The starting design was a 63-residue minibinder with two helices, set against a largely helical surface of beta-phosphoglucomutase from Bacillaceae. Its first helix supplied most of the interface, with support from the second.

Target sequence: MKQIKVVIFDMDGVISNTVPLHFETNSRLAKQLGVDFTEEWNQSLQGLSRRKTVDAMIKRCGRTYKEQEIADICEEKNKHYQQLISKLTAEDAQPGIRAFIQQLANRNIPMVIASASQNAELVLTQLQLIDYFQDVVDVTKLKKGKPDPEIFLKAAELAGADPSECVAIEDGEPGLSAILQTEMFSVGVGHEPFLKQADLYLDSTLKLTVEALERALNERQLVLK

Starting binder: MSLPEIMDEYIEASRAYREAKREARRNGTSPLLDERRERYVEALSRLLEAQRGLDRSRRDLFR

Folding the sequences together gives this model.
């Protein structure tokens, strides 16, 4: 049977309870732009870069912005987000995820972060989880964002693994769509209907355990290292 | 340094250190490894000190 040697994680909504922080920063920006903003719209923006998020909001406000003005908006949004991040503690990890990460570490299974966030290292540090991860993909060196598979393929490369030897975990449609274009075993966690297309679907991170992962892998003739 | 500047330096130092460690694993050595490690340790120290300052300020507001 083929061995799974690496677990690749999205961060927001999988490891960190940070979607509410994105809602706060996006709501503030939307108010400044005079644009209505909802949690549904915020959820659809998860997985996108800060620039693409800002572009989407500006498109609805009906005004034209110069490139420098967009850059200034992005910088202001990032400063606000970083202030919110400064308040994160270890308790802001998603339910059950710390135990799952610790179980993988005890088995010497490398873990890599594949997050669109340019603040991923900072968030993981605030959660006291950074040292569990062999690597964090540097999104500034990627050509494309989710749903393009590049970020996940890069994560596998950093770990020295073939995509078919990787598990990748997502809570969002753009990210899961990226994984589904690869040979990786996909895990979808959350309530969005699209997530049921994953090889393993769970409706909560609390249910993400090594036992659940092993059972699902074994059904596919795969073995966790 | 402002908090955002401290945070951005931490991110960059963390990435630079990881890159040097990968190079050392691949090539057996990296001439930048010690420098990048020192940069990372200093950046982490500044981040933690800034966090302690923020925690003191927040506690004072709730008294």
């Amino acid at each position: 049977m083929k061995q799974i040697k690496v677990v690749i994680f999205d961060m927001d909504g999988v490891i960190s309870n940070t979607v509410p922080l994105h809602f706060e920063t996006n709501s503030r920006l939307a108010k400044q732009l005079g644009v209505d903003f909802t949690e549904e719209w915020n959820q659809s923006l998860q997985g996108l870069s800060r620039r693409k998020t800002v572009d989407a909001m500006i498109k609805r406000c009906g005004r034209t912005y110069k490139e420098q003005e967009i850059a200034d908006i992005c910088e202001e949004k990032n400063k606000h987000y970083q202030q919110l991040i400064s308040k994160l503690t270890a308790e802001d990890a998603q339910p059950g995820i710390r135990a799952f990460i610790q179980q993988l570490a005890n088995r010497n299974i490398p873990m890599v972060i594949a997050s669109a966030s340019q603040n991923a290292e900072l968030v993981l540090t605030q959660l006291q989880l950074i040292d569990y991860f062999q690597d964090v993909v540097d999104v500034t060196k990627l050509k494309k964002g989710k749903p393009d598979p590049e970020i996940f393929l890069k994560a596998a490369e950093l770990a020295g693994a073939d995509p078919s030897e990787c598990v990748a975990i997502e809570d969002g449609e753009p990210g899961l769509s990226a994984i589904l274009q690869t040979e990786m075993f996909s895990v979808g966690v959350g309530h969005e209907p699209f997530l049921k297309q994953a090889d393993l679907y769970l409706d909560s991170t609390l249910k993400l355990t090594v036992e659940a992962l092993e059972r699902a892998l074994n059904e596919r003739q795969l073995v966790l290292k | 340094m402002s908090l955002p500047e401290i945070m951005d330096e931490y991110i960059e130092a963390s990435r630079a250190y990881r890159e040097a460690k990968r190079e050392a694993r691949r090539n057996g050595t990296s001439p930048l490894l010690d420098e990048r490690r020192e940069r990372y340790v200093e950046a982490l120290s500044r981040l933690l000190e800034a966090q302690r300052g923020l925690d003191r300020s927040r506690r004072d507001l709730f008294r």

The binder's M7, Y10, I11 and L47 gathered around the target's L122. Farther along the first helix, R15 formed salt bridges with the target's E121 and D138, and R22 with its D135. All structures and binding outcomes described here were computed rather than measured.

## Variant 1: P4H

The short version for P4H: likely better binding. Near the start of the first helix, proline had rested against the target's K79. Histidine kept that contact and added a hydrogen bond to the target's Q82, which proline's side chain cannot form. That bond plausibly explained the gain, and P4H entered the parent sequence, the best design so far.

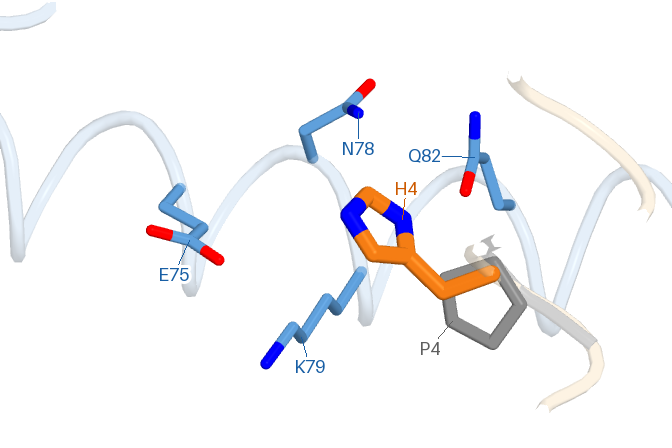
P4H beside the target's K79 and Q82, with the old side chain gray, the new one orange and target residues blue. Throughout, dashed lines are the polar contacts of just the one model drawn; the description keeps to bonds found in a majority of the models.

## Variant 2: I11E and F62W

Predicted binding with I11E and F62W worsened sharply. The binder's I11 had lain against the target's N119 and L122, while F62, at the far end of the second helix, had no lasting contact. The variant could not be placed reliably on the target. A charge beside leucine was the likelier culprit, although this pair alone could not establish that. Neither mutation was kept.

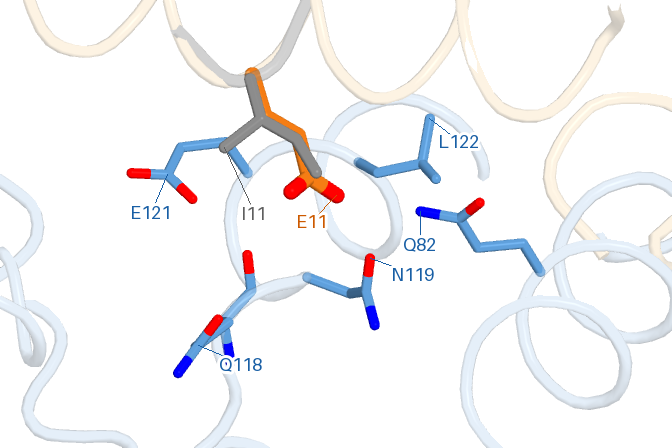
I11E, overlaid on the earlier pose, near the target's N119, E121 and L122.

## Variant 3: S14K

With S14K applied, binding to the target was presumably much reduced. The small serine, midway along the first helix, had sat against the target's E121. Lysine might seem a natural partner for glutamate, but no dependable binding arrangement emerged. Its long side chain may have lacked room, and the parent sequence kept serine.

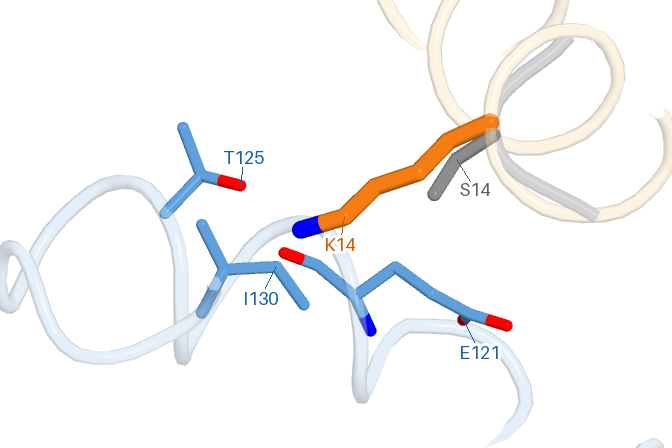
S14K, overlaid on the earlier pose, near the target's E121, T125 and I130.

## Variant 4: Y10F

Once Y10F was engineered into the binder, the target was expected to find it a tighter partner. Tyrosine had touched the target's L122 and T125 and hydrogen-bonded to the latter. Phenylalanine gave up the bond but still touched both. The ring was apparently what mattered, and the hydroxyl may not have repaid the cost of shedding its water. Y10F was carried forward.

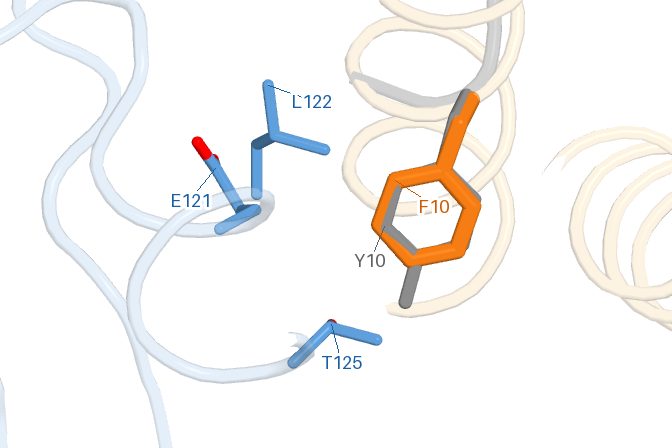
Y10F beside the target's E121, L122 and T125.

## Variant 5: F10S and S14T

The short version for F10S with S14T: likely far worse binding. Serine at position 10 lost the ring's contacts with the target's L122 and T125, while threonine at 14 still met E121. The binder's R18 also traded the target's D135 and V136 for I130 and the backbone of F133. Losing the ring seemed the main cost, though neither mutation was tested alone. Both were dropped.

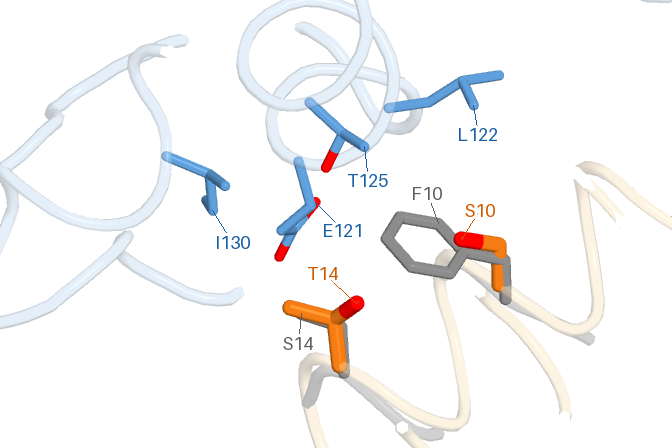
F10S and S14T near the target's E121, L122, T125 and I130.

## Variant 6: F62W

Predicted binding with F62W alone held about level. Neither aromatic side chain made lasting contact with the target, and the parent sequence stayed as it was. This neutral result pointed to I11E as the damaging mutation in variant 2.

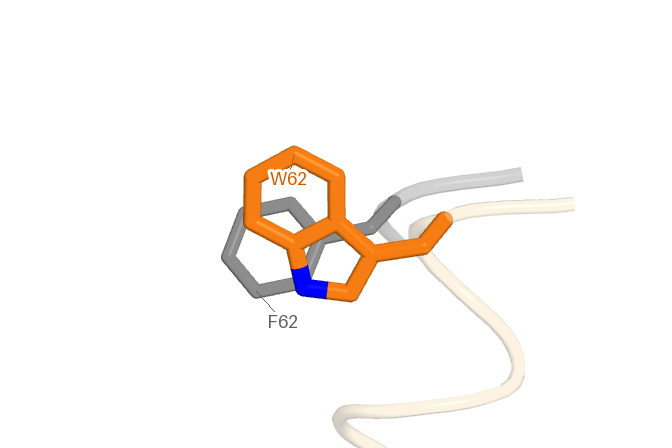
F62W, with no target residue near enough to be drawn.

## Variant 7: H4Q

With H4Q applied, binding was presumably reduced. Glutamine still touched the target's K79, but it hydrogen-bonded to E75 in place of Q82. Both proline and glutamine lacked the Q82 bond and fared worse than histidine, suggesting that the particular partner mattered. H4 was retained.

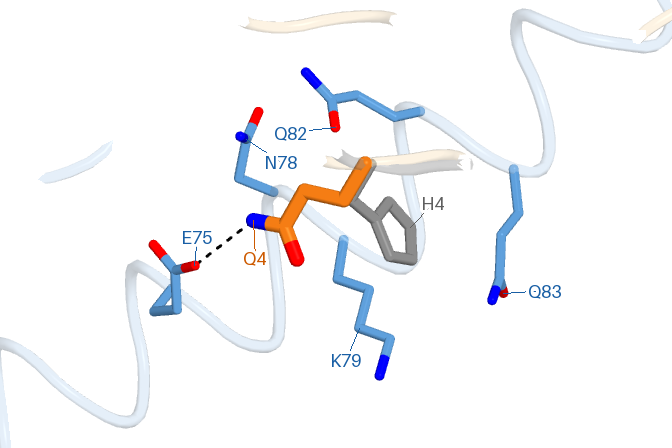
H4Q among the target's E75, K79 and Q82.

## Variant 8: L44K and Q51I

With L44K and Q51I built into the second helix, the target was expected to find the binder a tighter partner. L44 had only grazed the target's T125, whereas lysine formed a salt bridge with D131. Q51 had hydrogen-bonded to the target's Q126 and the backbone of S86, whereas isoleucine simply nestled against S86.

On the first helix, R18 gained contact with the target's I130 and R25 with Q134. Meanwhile, I11 left N119, and R18 lost both V136 and its salt bridge to D135. The new charge pair or the nonpolar contact could have helped, but their effects were not separated. Both mutations joined the parent sequence.

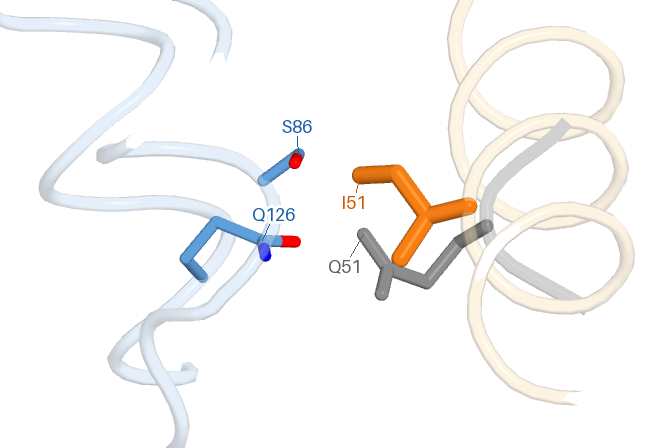
Q51I near the target's S86 and Q126.

## Variant 9: R18H

The short version for R18H: likely no change in binding. Arginine had reached the target's I130 and D135 from the first helix, while the shorter histidine touched only D135. The I130 contact therefore seemed dispensable, but with no gain, the mutation was not adopted.

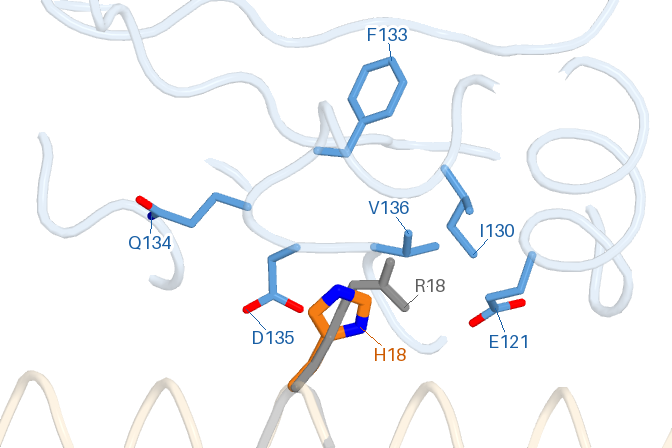
R18H near the target's I130, D135 and V136.

## Variant 10: R58G

Modelled binding with R58G held roughly steady. Late in the second helix, arginine had hydrogen-bonded to the target's S86 and leaned on K87. Glycine did neither, suggesting that these peripheral contacts contributed little. The parent sequence kept R58.

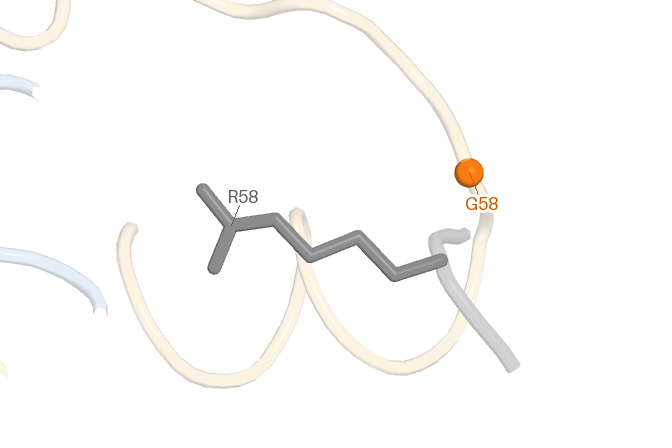
R58G, with the old binder overlaid on the new pose and no target residue near enough to be drawn.

## Variant 11: D8I

With D8I applied, binding was presumably maintained. Isoleucine could not reproduce aspartate's hydrogen bond to the target's Q82 and found no other steady partner. The binder's M7 also lost the target's S86, and S14 lost E121. The contacts did not explain why these losses cost so little. D8 stayed.

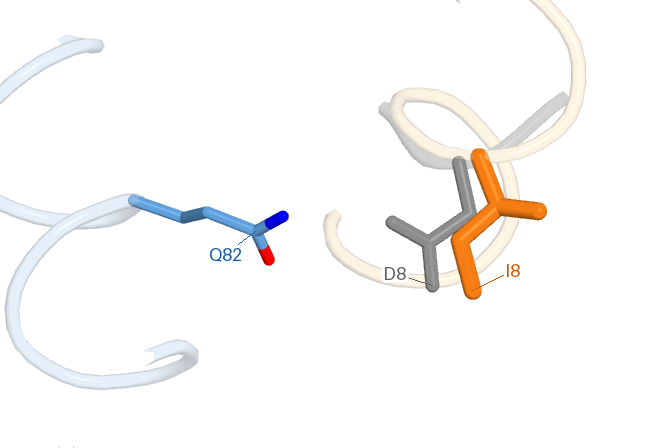
D8I beside the target's Q82.

## Variant 12: M7D and V41A

With M7D and V41A engineered in, the target was expected to find the binder a far looser partner. Methionine had spanned the target's Q82, S86 and L122. In the variant the binder shifted, aspartate lay near the like-charged E75 of the target, and H4 and D8 lost their contacts.

Position 41, on the second helix, had no steady target contact before or after. Replacing a nonpolar anchor with a charge was thus the likelier cause, though an effect of V41A on the fold could not be excluded. Both were discarded.

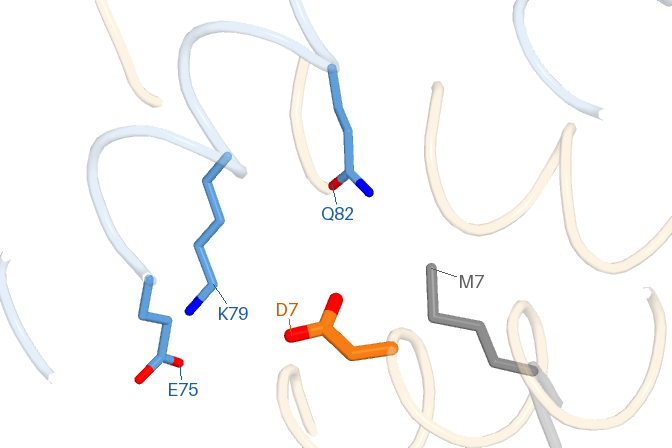
M7D near the target's E75, K79 and Q82, with the old binder overlaid on the new pose.

## Variant 13: I11M

The short version for I11M: likely worse binding. Methionine kept the contact with the target's L122 and added N119. However, the binder's R15 lost its salt bridge to the target's D138, and R18 exchanged I130 for V136. Compact, branched isoleucine may have seated the helix better than either longer replacement, methionine or glutamate. It remained in the parent sequence.

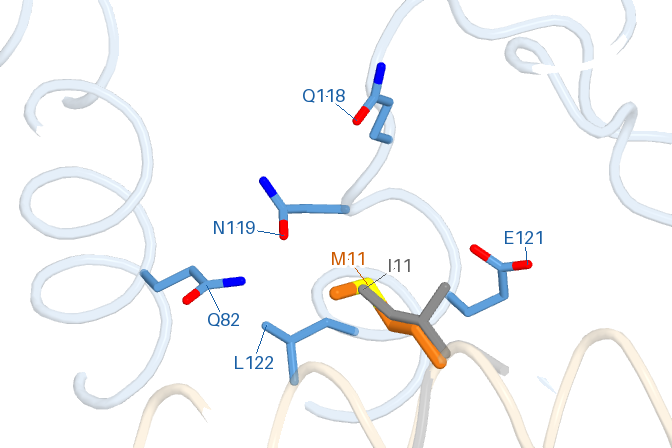
I11M near the target's N119, E121 and L122.

## Variant 14: R22F and L48R

Computed binding with R22F and L48R held about even. Phenylalanine kept arginine's contact with the target's L158 but gave up the D135 salt bridge, while the binder's R18 regained V136. On the second helix, L48 had brushed the target's T125 and Q126, and arginine there found no steady partner. The bridge appeared nonessential, although the mutations could have offset each other. Neither was kept.

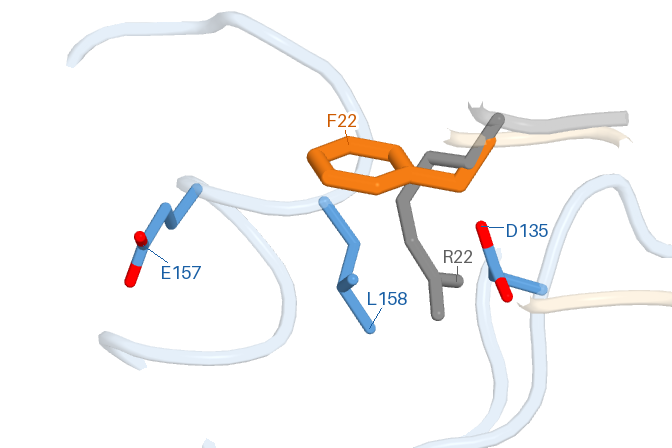
R22F near the target's D135, E157 and L158.

## Variant 15: E19K

With E19K applied, binding was presumably unchanged. This first-helix glutamate had only skimmed the target's K141, and lysine made no lasting contact, though the binder's R18 gained a hydrogen bond to the backbone of the target's F133. Position 19 was probably too peripheral for its charge to matter, and the mutation was left out.

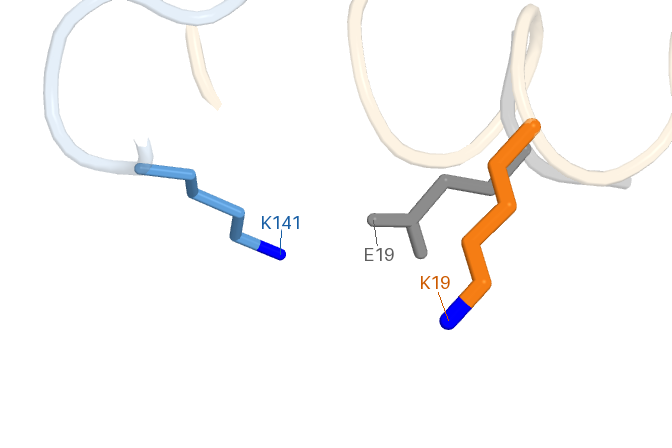
E19K near the target's K141.

## The resulting design

The best design was variant 8, carrying P4H, Y10F, L44K and Q51I. It was predicted to bind far better than the starting design, with a confidently modelled interface.

Final binder: MSLHEIMDEFIEASRAYREAKREARRNGTSPLLDERRERYVEAKSRLLEAIRGLDRSRRDLFR

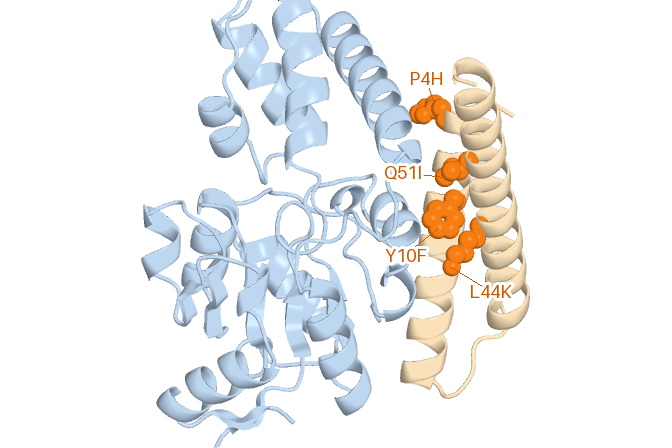
The final complex, with the target pale blue, the binder pale orange and the side chains that differ from the start as orange spheres.

The predictions favored a nonpolar cluster around the target's L122 and T125: methionine at binder position 7, phenylalanine at 10 and isoleucine at 11, supported by L47. They also favored a small residue at 14, facing the target's E121, and histidine at 4, bonding to Q82. Lysine at 44, opposite the target's D131, and isoleucine at 51, against S86, were favored as a pair. R15 bridged the target's E121 and D138 in the final model, but was never itself mutated.

Binder positions 8, 18, 19, 22, 48, 58 and 62 appeared tolerant of the substitutions tried. The changes to avoid, as far as the predictions showed, were acidic residues at 7 or 11, loss of the ring at 10, lysine at 14 and, less severely, methionine at 11 or glutamine at 4.